The target is ribonuclease H from a Planctomycetota bacterium, an enzyme that cleaves the RNA in RNA–DNA hybrids. The site spans several strands and their flanking helices and loops, mixing acidic residues, arginines and hydrophobic side chains.

Target sequence: MTATKYCIWTDGACRGNPGHGGWAYIIRADDGTEDVCYDYDPSTTNNRMELTAVLEALRSIPEGSSAQLFSDSQYVVKGMSQWVAGWQKRNWRKADGKPVLNDDIWKRLVEIASSRKIQWNWVEAHAGQVENERCDALANRAIDEAP

Starting antibody Fv: VH: QVQLQQSDAELVKPGASVKISCKASGYTSSYYYMHWVKQKPEQGLEWIGYIYLYDGKTKYNEKFKGKATLTADKSSSTAYMQLNSLTSEDSAVYFCKMWVGGYWGQGTTLTVSS VL: DIVMTQSQKFMSTSLGNRVSVTCKASQNIGSFLAWFQQKPGQSPKTLIYSASSRASGVPDRFTGSGSGTDFTLTINNVQSEDLAEYFCQQYISYSRTFGGGTKLEIK

Here is the predicted structure of the unmutated complex.
Amino acid sequence: MTATKYCIWTDGACRGNPGHGGWAYIIRADDGTEDVCYDYDPSTTNNRMELTAVLEALRSIPEGSSAQLFSDSQYVVKGMSQWVAGWQKRNWRKADGKPVLNDDIWKRLVEIASSRKIQWNWVEAHAGQVENERCDALANRAIDEAP
Amino acid sequence: QVQLQQSDAELVKPGASVKISCKASGYTSSYYYMHWVKQKPEQGLEWIGYIYLYDGKTKYNEKFKGKATLTADKSSSTAYMQLNSLTSEDSAVYFCKMWVGGYWGQGTTLTVSS
Amino acid sequence: DIVMTQSQKFMSTSLGNRVSVTCKASQNIGSFLAWFQQKPGQSPKTLIYSASSRASGVPDRFTGSGSGTDFTLTINNVQSEDLAEYFCQQYISYSRTFGGGTKLEIK
């Protein structure tokens, strides 16, 4: 039809907290094509890398498209499915009045996700899910290849 | 569906510059990477680099740094590749390509002849 | 750069036969390997991604196998329309590289 359907796998890795981090995604279109992307951040956290992987993956698919997104981050999946509505209502403040951590990335992610139809799927890390393991390898490759 | 339309074949003299365009039609987003690939007759394919249409971020094959400059106009969904200081070694067919989605442009033949 | 080597430049076969095109990577690329078909005067077309997964619309007589450094594209029951050049390509690195190509001729 008119909208391409995507499957997306994302992963973030960080050596230390904060520390050297990497993020990666694998995108597969329903026409049977696939691409990957990964990058390095010298000083970051695992949650920031998990969020960045998702943001960059969604940035690479068209407005209006449908996707199944797979992440081993409960932070990402619960954030998008449960928490962001409340955060938006409270102008990105938590219930106790403190600022939402990583709101700089969350705001961008919510904005780009709003023009797509995303099904958010949690997958167990290191449990034999082939695409998740491929993605984990890329995130670690980003760190290993960094200057 | 999605079509990548490249500009017409070019015949140019050594030392000149050329700018090849690639317009995506049937695609309503600027959220994509456009890749460029060089193919010489009877030779393989060489990846030149990519540009992200939305923000203009680029990456280049080291071999083509200084030779190729990638730009884009996201409002018209058009990517551009400028090739500088042309020599006969730049004579080739140049393709634009979206990797995700499997779309290739039709190719633009560049002939550099004195 | 990751060097992709296709050791046979030309292959010749008959209709209905089986042919195997090989590709070797200079370093481990996992399964991040694609195969392309290019017919004369046309743009390349993706046949295989992820080393062994067929792209949409590709006949099941095309199969990909291998991982790491050694990869094979197998064409079973070769048809006249399979007259083309076949390229492997790694996409684990942002600097994508291609094999030199294998031209398939049909007697």

All structures here were predicted by computer, and the outcomes come from scoring their interfaces, not from measurement. Binder residues carry H: or L: for the heavy or light chain, and unprefixed residues belong to the target. Numbering is sequential along each chain.

## Variant 1: H:Tyr31Asp

H:Tyr31, in CDR-H1, rested against Arg59 and Ile112. With aspartate there, the design came out behind the start in the prediction. The new residue formed a salt bridge with Arg116 but gave up both original contacts, and H:Ser29 left Pro62. The charge pair apparently did not repay the lost packing.

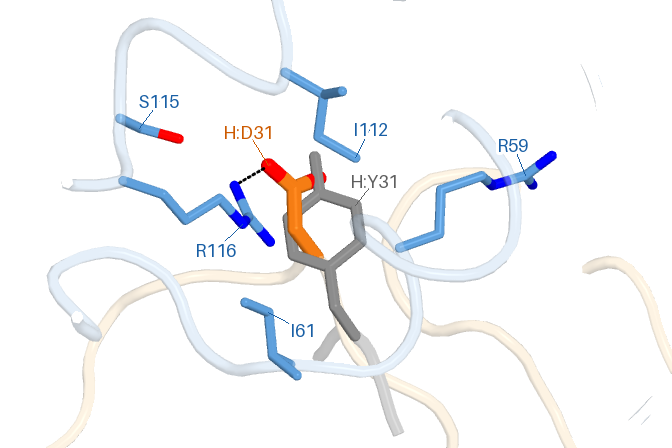
H:Tyr31Asp beside Arg59, Ile112 and Arg116, with the old side chain gray, the new one orange and target residues blue. Throughout, dashed lines are the polar contacts of just the one model drawn; the discussion ignores those that don't recur across predictions.

## Variant 2: L:Tyr91Phe

In CDR-L3, L:Tyr91 hydrogen-bonded to Glu34 and lay against both Glu34 and Val36. The phenylalanine variant was far inferior to the start by the score. It could not be placed reliably on the target, but since only a hydroxyl was removed, the bond to Glu34 probably mattered.

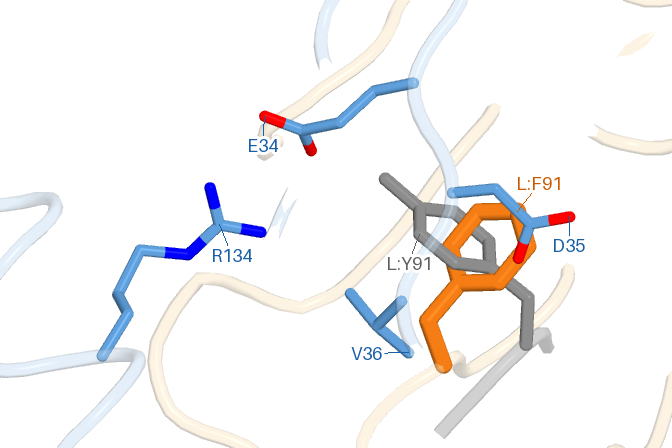
L:Tyr91Phe with Glu34, Asp35 and Val36.

## Variant 3: H:Val100Tyr

H:Val100 of CDR-H3 contacted Tyr6 and Asp35. Tyrosine put the design far behind the start in the prediction. The ring kept Tyr6 and reached Ile27 and Ser60 but lost Asp35, suggesting that it was too large to sit where valine had.

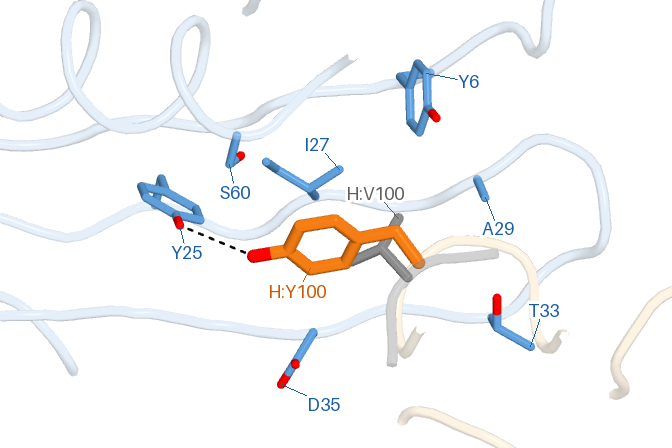
H:Val100Tyr among Tyr6, Ile27, Asp35 and Ser60.

## Variant 4: H:Tyr33Leu

This substitution replaced a CDR-H1 ring that leaned on Ser60. By the score, it was inferior to the start. Leucine only grazed Tyr25 and Asp35, and a new hydrogen bond from H:His35 to Asp35 seemingly could not compensate.

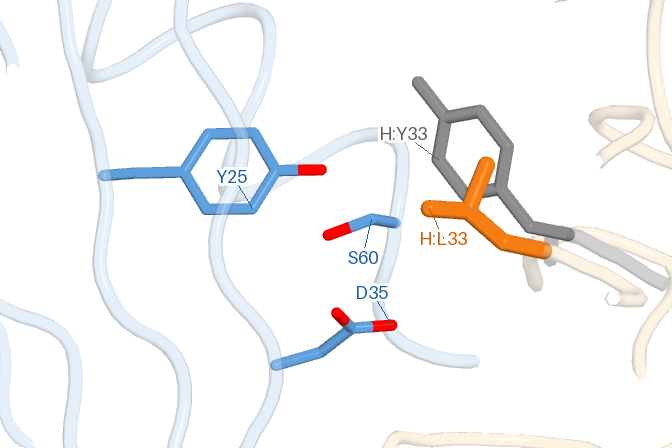
H:Tyr33Leu near Tyr25, Asp35 and Ser60.

## Variant 5: L:Gly30Leu

L:Gly30, in CDR-L1, had no consistent contact with the target. Leucine came out ahead in the prediction and was carried forward. It merely brushed Ala137 and Leu138, but the L:Asn28 backbone gained a hydrogen bond to Arg141, L:Ile92 met Leu138 and L:Tyr91 met Asp35, while H:Tyr31 lost Arg59. The benefit may have been indirect, with a less flexible residue settling the light-chain loops against the helix.

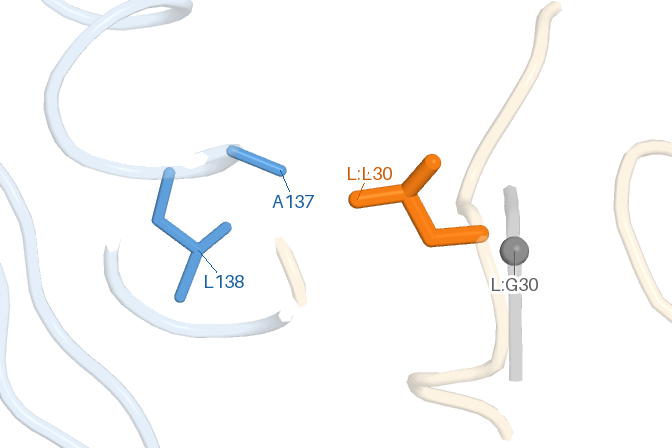
L:Gly30Leu next to Ala137 and Leu138.

## Variant 6: H:Tyr52Lys

H:Tyr52 of CDR-H2 lay against Arg59 and hydrogen-bonded to its backbone. The lysine variant was superior to variant 5 by the score and became the best design so far. H:Lys52 formed a salt bridge with Glu56, and H:Tyr54 took up packing against Arg59. H:Lys59 also paired with Asp39 and the L:Tyr94 backbone bonded to Tyr38, although some CDR-H3 and CDR-L1 contacts lapsed. A positive charge likely suited this acidic spot on the helix.

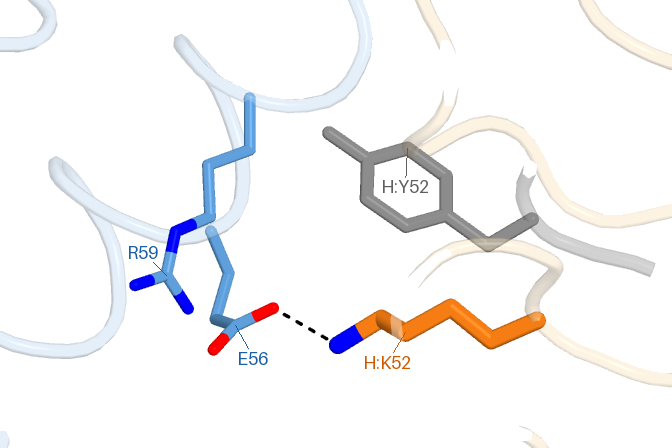
H:Tyr52Lys with Glu56 and Arg59.

## Variant 7: H:Tyr54Gln/L:Ser31Thr/L:Ser50Asn/L:Tyr91Phe

H:Tyr54 covered Arg59, both serines (in CDR-L1 and CDR-L2) hydrogen-bonded to Arg134, and L:Tyr91 bonded to Glu34. Replacing all four left the design far behind variant 6 in the prediction. Glutamine, threonine and asparagine made only glancing contacts, while phenylalanine kept its packing without the hydrogen bond. That agrees with variant 2, though no single substitution can be blamed here.

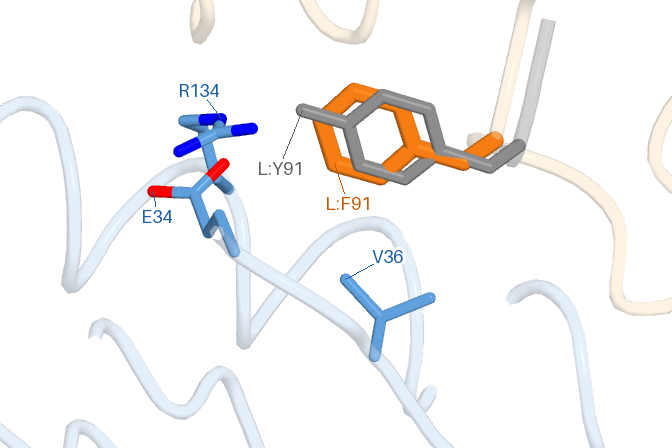
L:Tyr91Phe alongside Glu34, Val36 and Arg134.

## Variant 8: L:Ser93Tyr

L:Ser93, in CDR-L3, was just within reach of Tyr38, Arg141 and Glu145. Tyrosine proved inferior to variant 6 by the score. It hydrogen-bonded to Arg141 and packed against Arg141 and Glu145, but H:Tyr54 lost Arg59 and H:Lys59 lost Asp39. The larger residue may have shifted the Fv at the expense of CDR-H2.

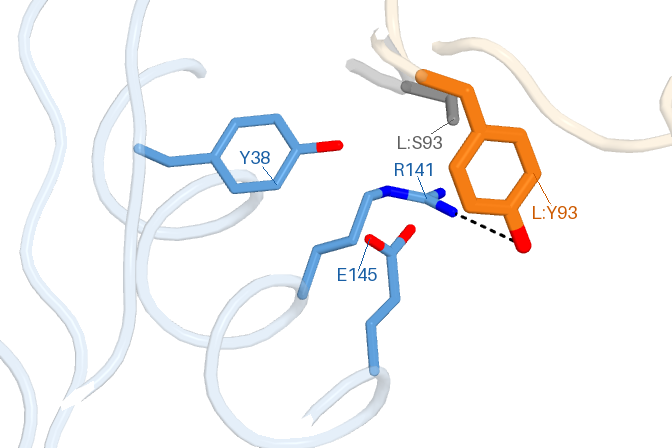
L:Ser93Tyr facing Tyr38, Arg141 and Glu145.

## Variant 9: H:Tyr33Ile/H:Trp99Ile/H:Val100Ile/L:Phe32Met

In the best design so far, H:Tyr33 touched Cys37, while H:Trp99 and H:Val100 of CDR-H3 touched Asp35 and Ile27 respectively. L:Phe32 of CDR-L1 sat against Ile26, Val36, Arg134 and Leu138. The combination came out ahead of variant 6 in the prediction, and all four substitutions were kept.

H:Ile100 spread across Ile27, Glu34 and Asp35, H:Ile99 held on to Asp35, and L:Met32 retained all of phenylalanine's partners except Ile26. H:Ile33 only skimmed Tyr25 and Ser60. Elsewhere, H:Lys57 paired with Glu56, H:Ser29 bonded to Glu63 and H:Tyr31 met Ile112, while L:Ser31 lost its bond to Arg134. Trading bulky rings for aliphatic side chains may have improved the fit over the strands, but the credit belongs to the set.

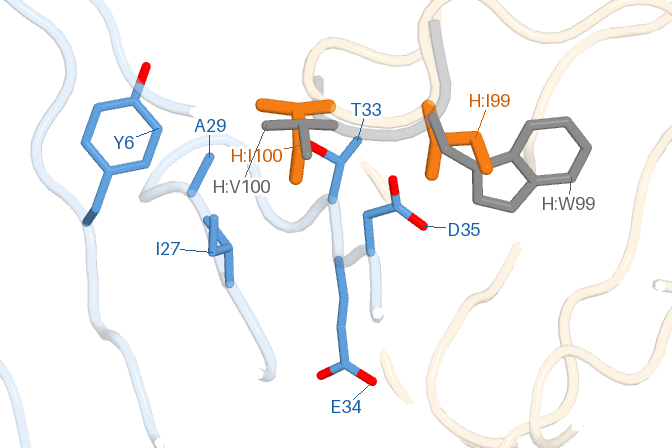
H:Trp99Ile/H:Val100Ile over Ile27, Glu34 and Asp35.

## Variant 10: H:Gly101Ser

The backbone of H:Gly101, in CDR-H3, hydrogen-bonded to Thr33. Serine was far inferior to variant 9 by the score. That bond gave way to a faint contact, H:Ser29 lost Pro62 and Glu63, and H:Lys57 lost Glu56. Glycine probably allowed a close approach or backbone shape that even a small side chain disturbed.

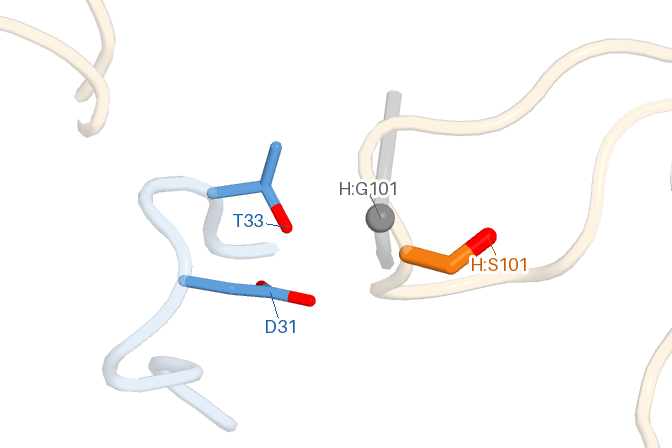
H:Gly101Ser near Asp31 and Thr33.

## Variant 11: H:Lys52Val/H:Tyr54Trp/H:Asp55Glu/L:Ser50Lys

H:Lys52 paired with Glu56, H:Tyr54 lay on Arg59, H:Asp55 sat near the like-charged Glu56, and L:Ser50 bonded to Arg134. The prediction put this variant far behind variant 9. No dependable placement emerged, so contacts cannot explain the result. Plausibly, it suffered from removing a salt bridge and putting a lysine beside Arg134.

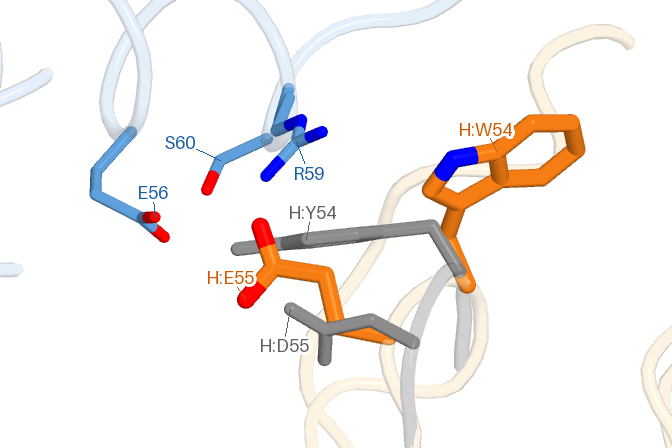
H:Tyr54Trp/H:Asp55Glu overlaid on the earlier design's pose, with Glu56, Arg59 and Ser60.

## Variant 12: H:Ile99Tyr/H:Gly101Tyr/L:Met32Asp/L:Arg54Gln

H:Ile99 contacted Asp35, H:Gly101 bonded to Thr33, and L:Met32 nestled among Val36, Arg134 and Leu138. L:Arg54 of CDR-L2 hardly reached Gly32. By the score, the result was far inferior to variant 9. Its position on the target was again uncertain. Crowding in CDR-H3 and a charge in a largely hydrophobic patch are possible causes.

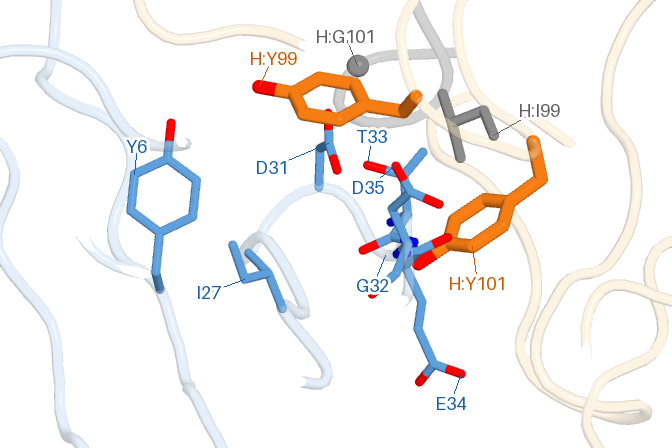
H:Ile99Tyr/H:Gly101Tyr overlaid on the earlier design's pose, with Thr33, Glu34 and Asp35.

## Variant 13: H:Tyr31Phe/H:Lys57Asn/L:Tyr91Arg/L:Ile92Met

H:Tyr31 touched Arg59, Glu63 and Ile112, and H:Lys57 paired with Glu56. In CDR-L3, L:Tyr91 engaged Glu34 and Val36, and L:Ile92 rested on Arg141. This set came out far behind variant 9 in the prediction. Neither new heavy-chain residue stayed in contact, and L:Arg91 only grazed the target, forming no salt bridge with Glu34. L:Met92 kept Arg141, so the other three substitutions are likelier causes.

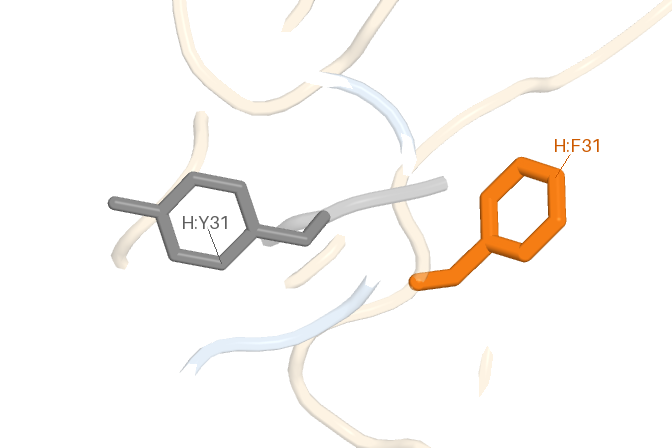
H:Tyr31Phe with the old binder overlaid on the new pose and no target residue close enough to draw.

## Variant 14: H:Tyr31Glu

Here H:Tyr31 alone was changed, taking its ring away from Arg59, Glu63 and Ile112. Glutamate was far inferior to variant 9 by the score. It kept Arg59 and formed a salt bridge with Arg116, but lost Ile112 and sat close to Glu63, which no longer bonded to H:Ser29. As with aspartate, lost packing probably outweighed the salt bridge, this time with repulsion added.

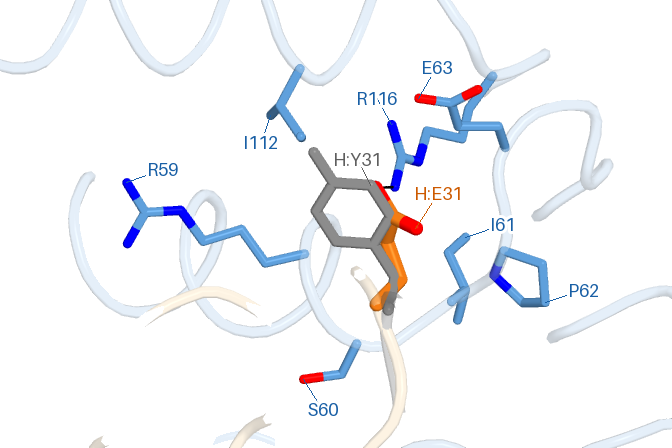
H:Tyr31Glu among Arg59, Glu63, Ile112 and Arg116.

## What the predictions favored

The best design overall was variant 9, far ahead of the start in the prediction. It carried H:Tyr33Ile/H:Tyr52Lys/H:Trp99Ile/H:Val100Ile/L:Gly30Leu/L:Phe32Met.

Final sequence: VH: QVQLQQSDAELVKPGASVKISCKASGYTSSYYIMHWVKQKPEQGLEWIGYIKLYDGKTKYNEKFKGKATLTADKSSSTAYMQLNSLTSEDSAVYFCKMIIGGYWGQGTTLTVSS VL: DIVMTQSQKFMSTSLGNRVSVTCKASQNILSMLAWFQQKPGQSPKTLIYSASSRASGVPDRFTGSGSGTDFTLTINNVQSEDLAEYFCQQYISYSRTFGGGTKLEIK

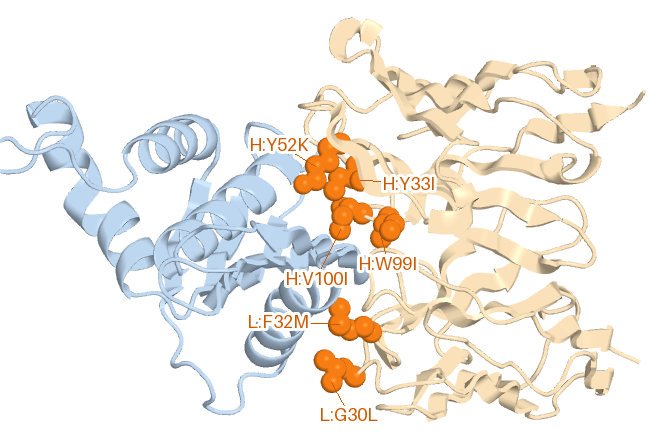
The final complex, with the target pale blue, the binder pale orange and side chains that differ from the start as orange spheres.

Over the strands, the predictions favored tyrosine at L:91 to bond with Glu34, glycine at H:101 against Thr33, and isoleucines at H:99 and H:100, accepted as a set with H:Ile33 and L:Met32. L:Arg96 supplied a salt bridge to Asp35. CDR-H2 did best with lysines facing Glu56 and Asp39, and CDR-H1 with tyrosine at H:31 against Arg59 and Ile112. Along the helix bearing Arg134 and Leu138, the favored design had hydrophobic side chains at L:30 and L:32 and a hydrogen-bonding serine at L:50.

The predictions disfavored acids at H:31, leucine alone at H:33, losing the hydroxyl at L:91, a side chain at H:101, and tyrosine at H:100 or L:93. Several of these made new contacts and still fell behind, so a local gain is best weighed against what the rest of the interface gives up.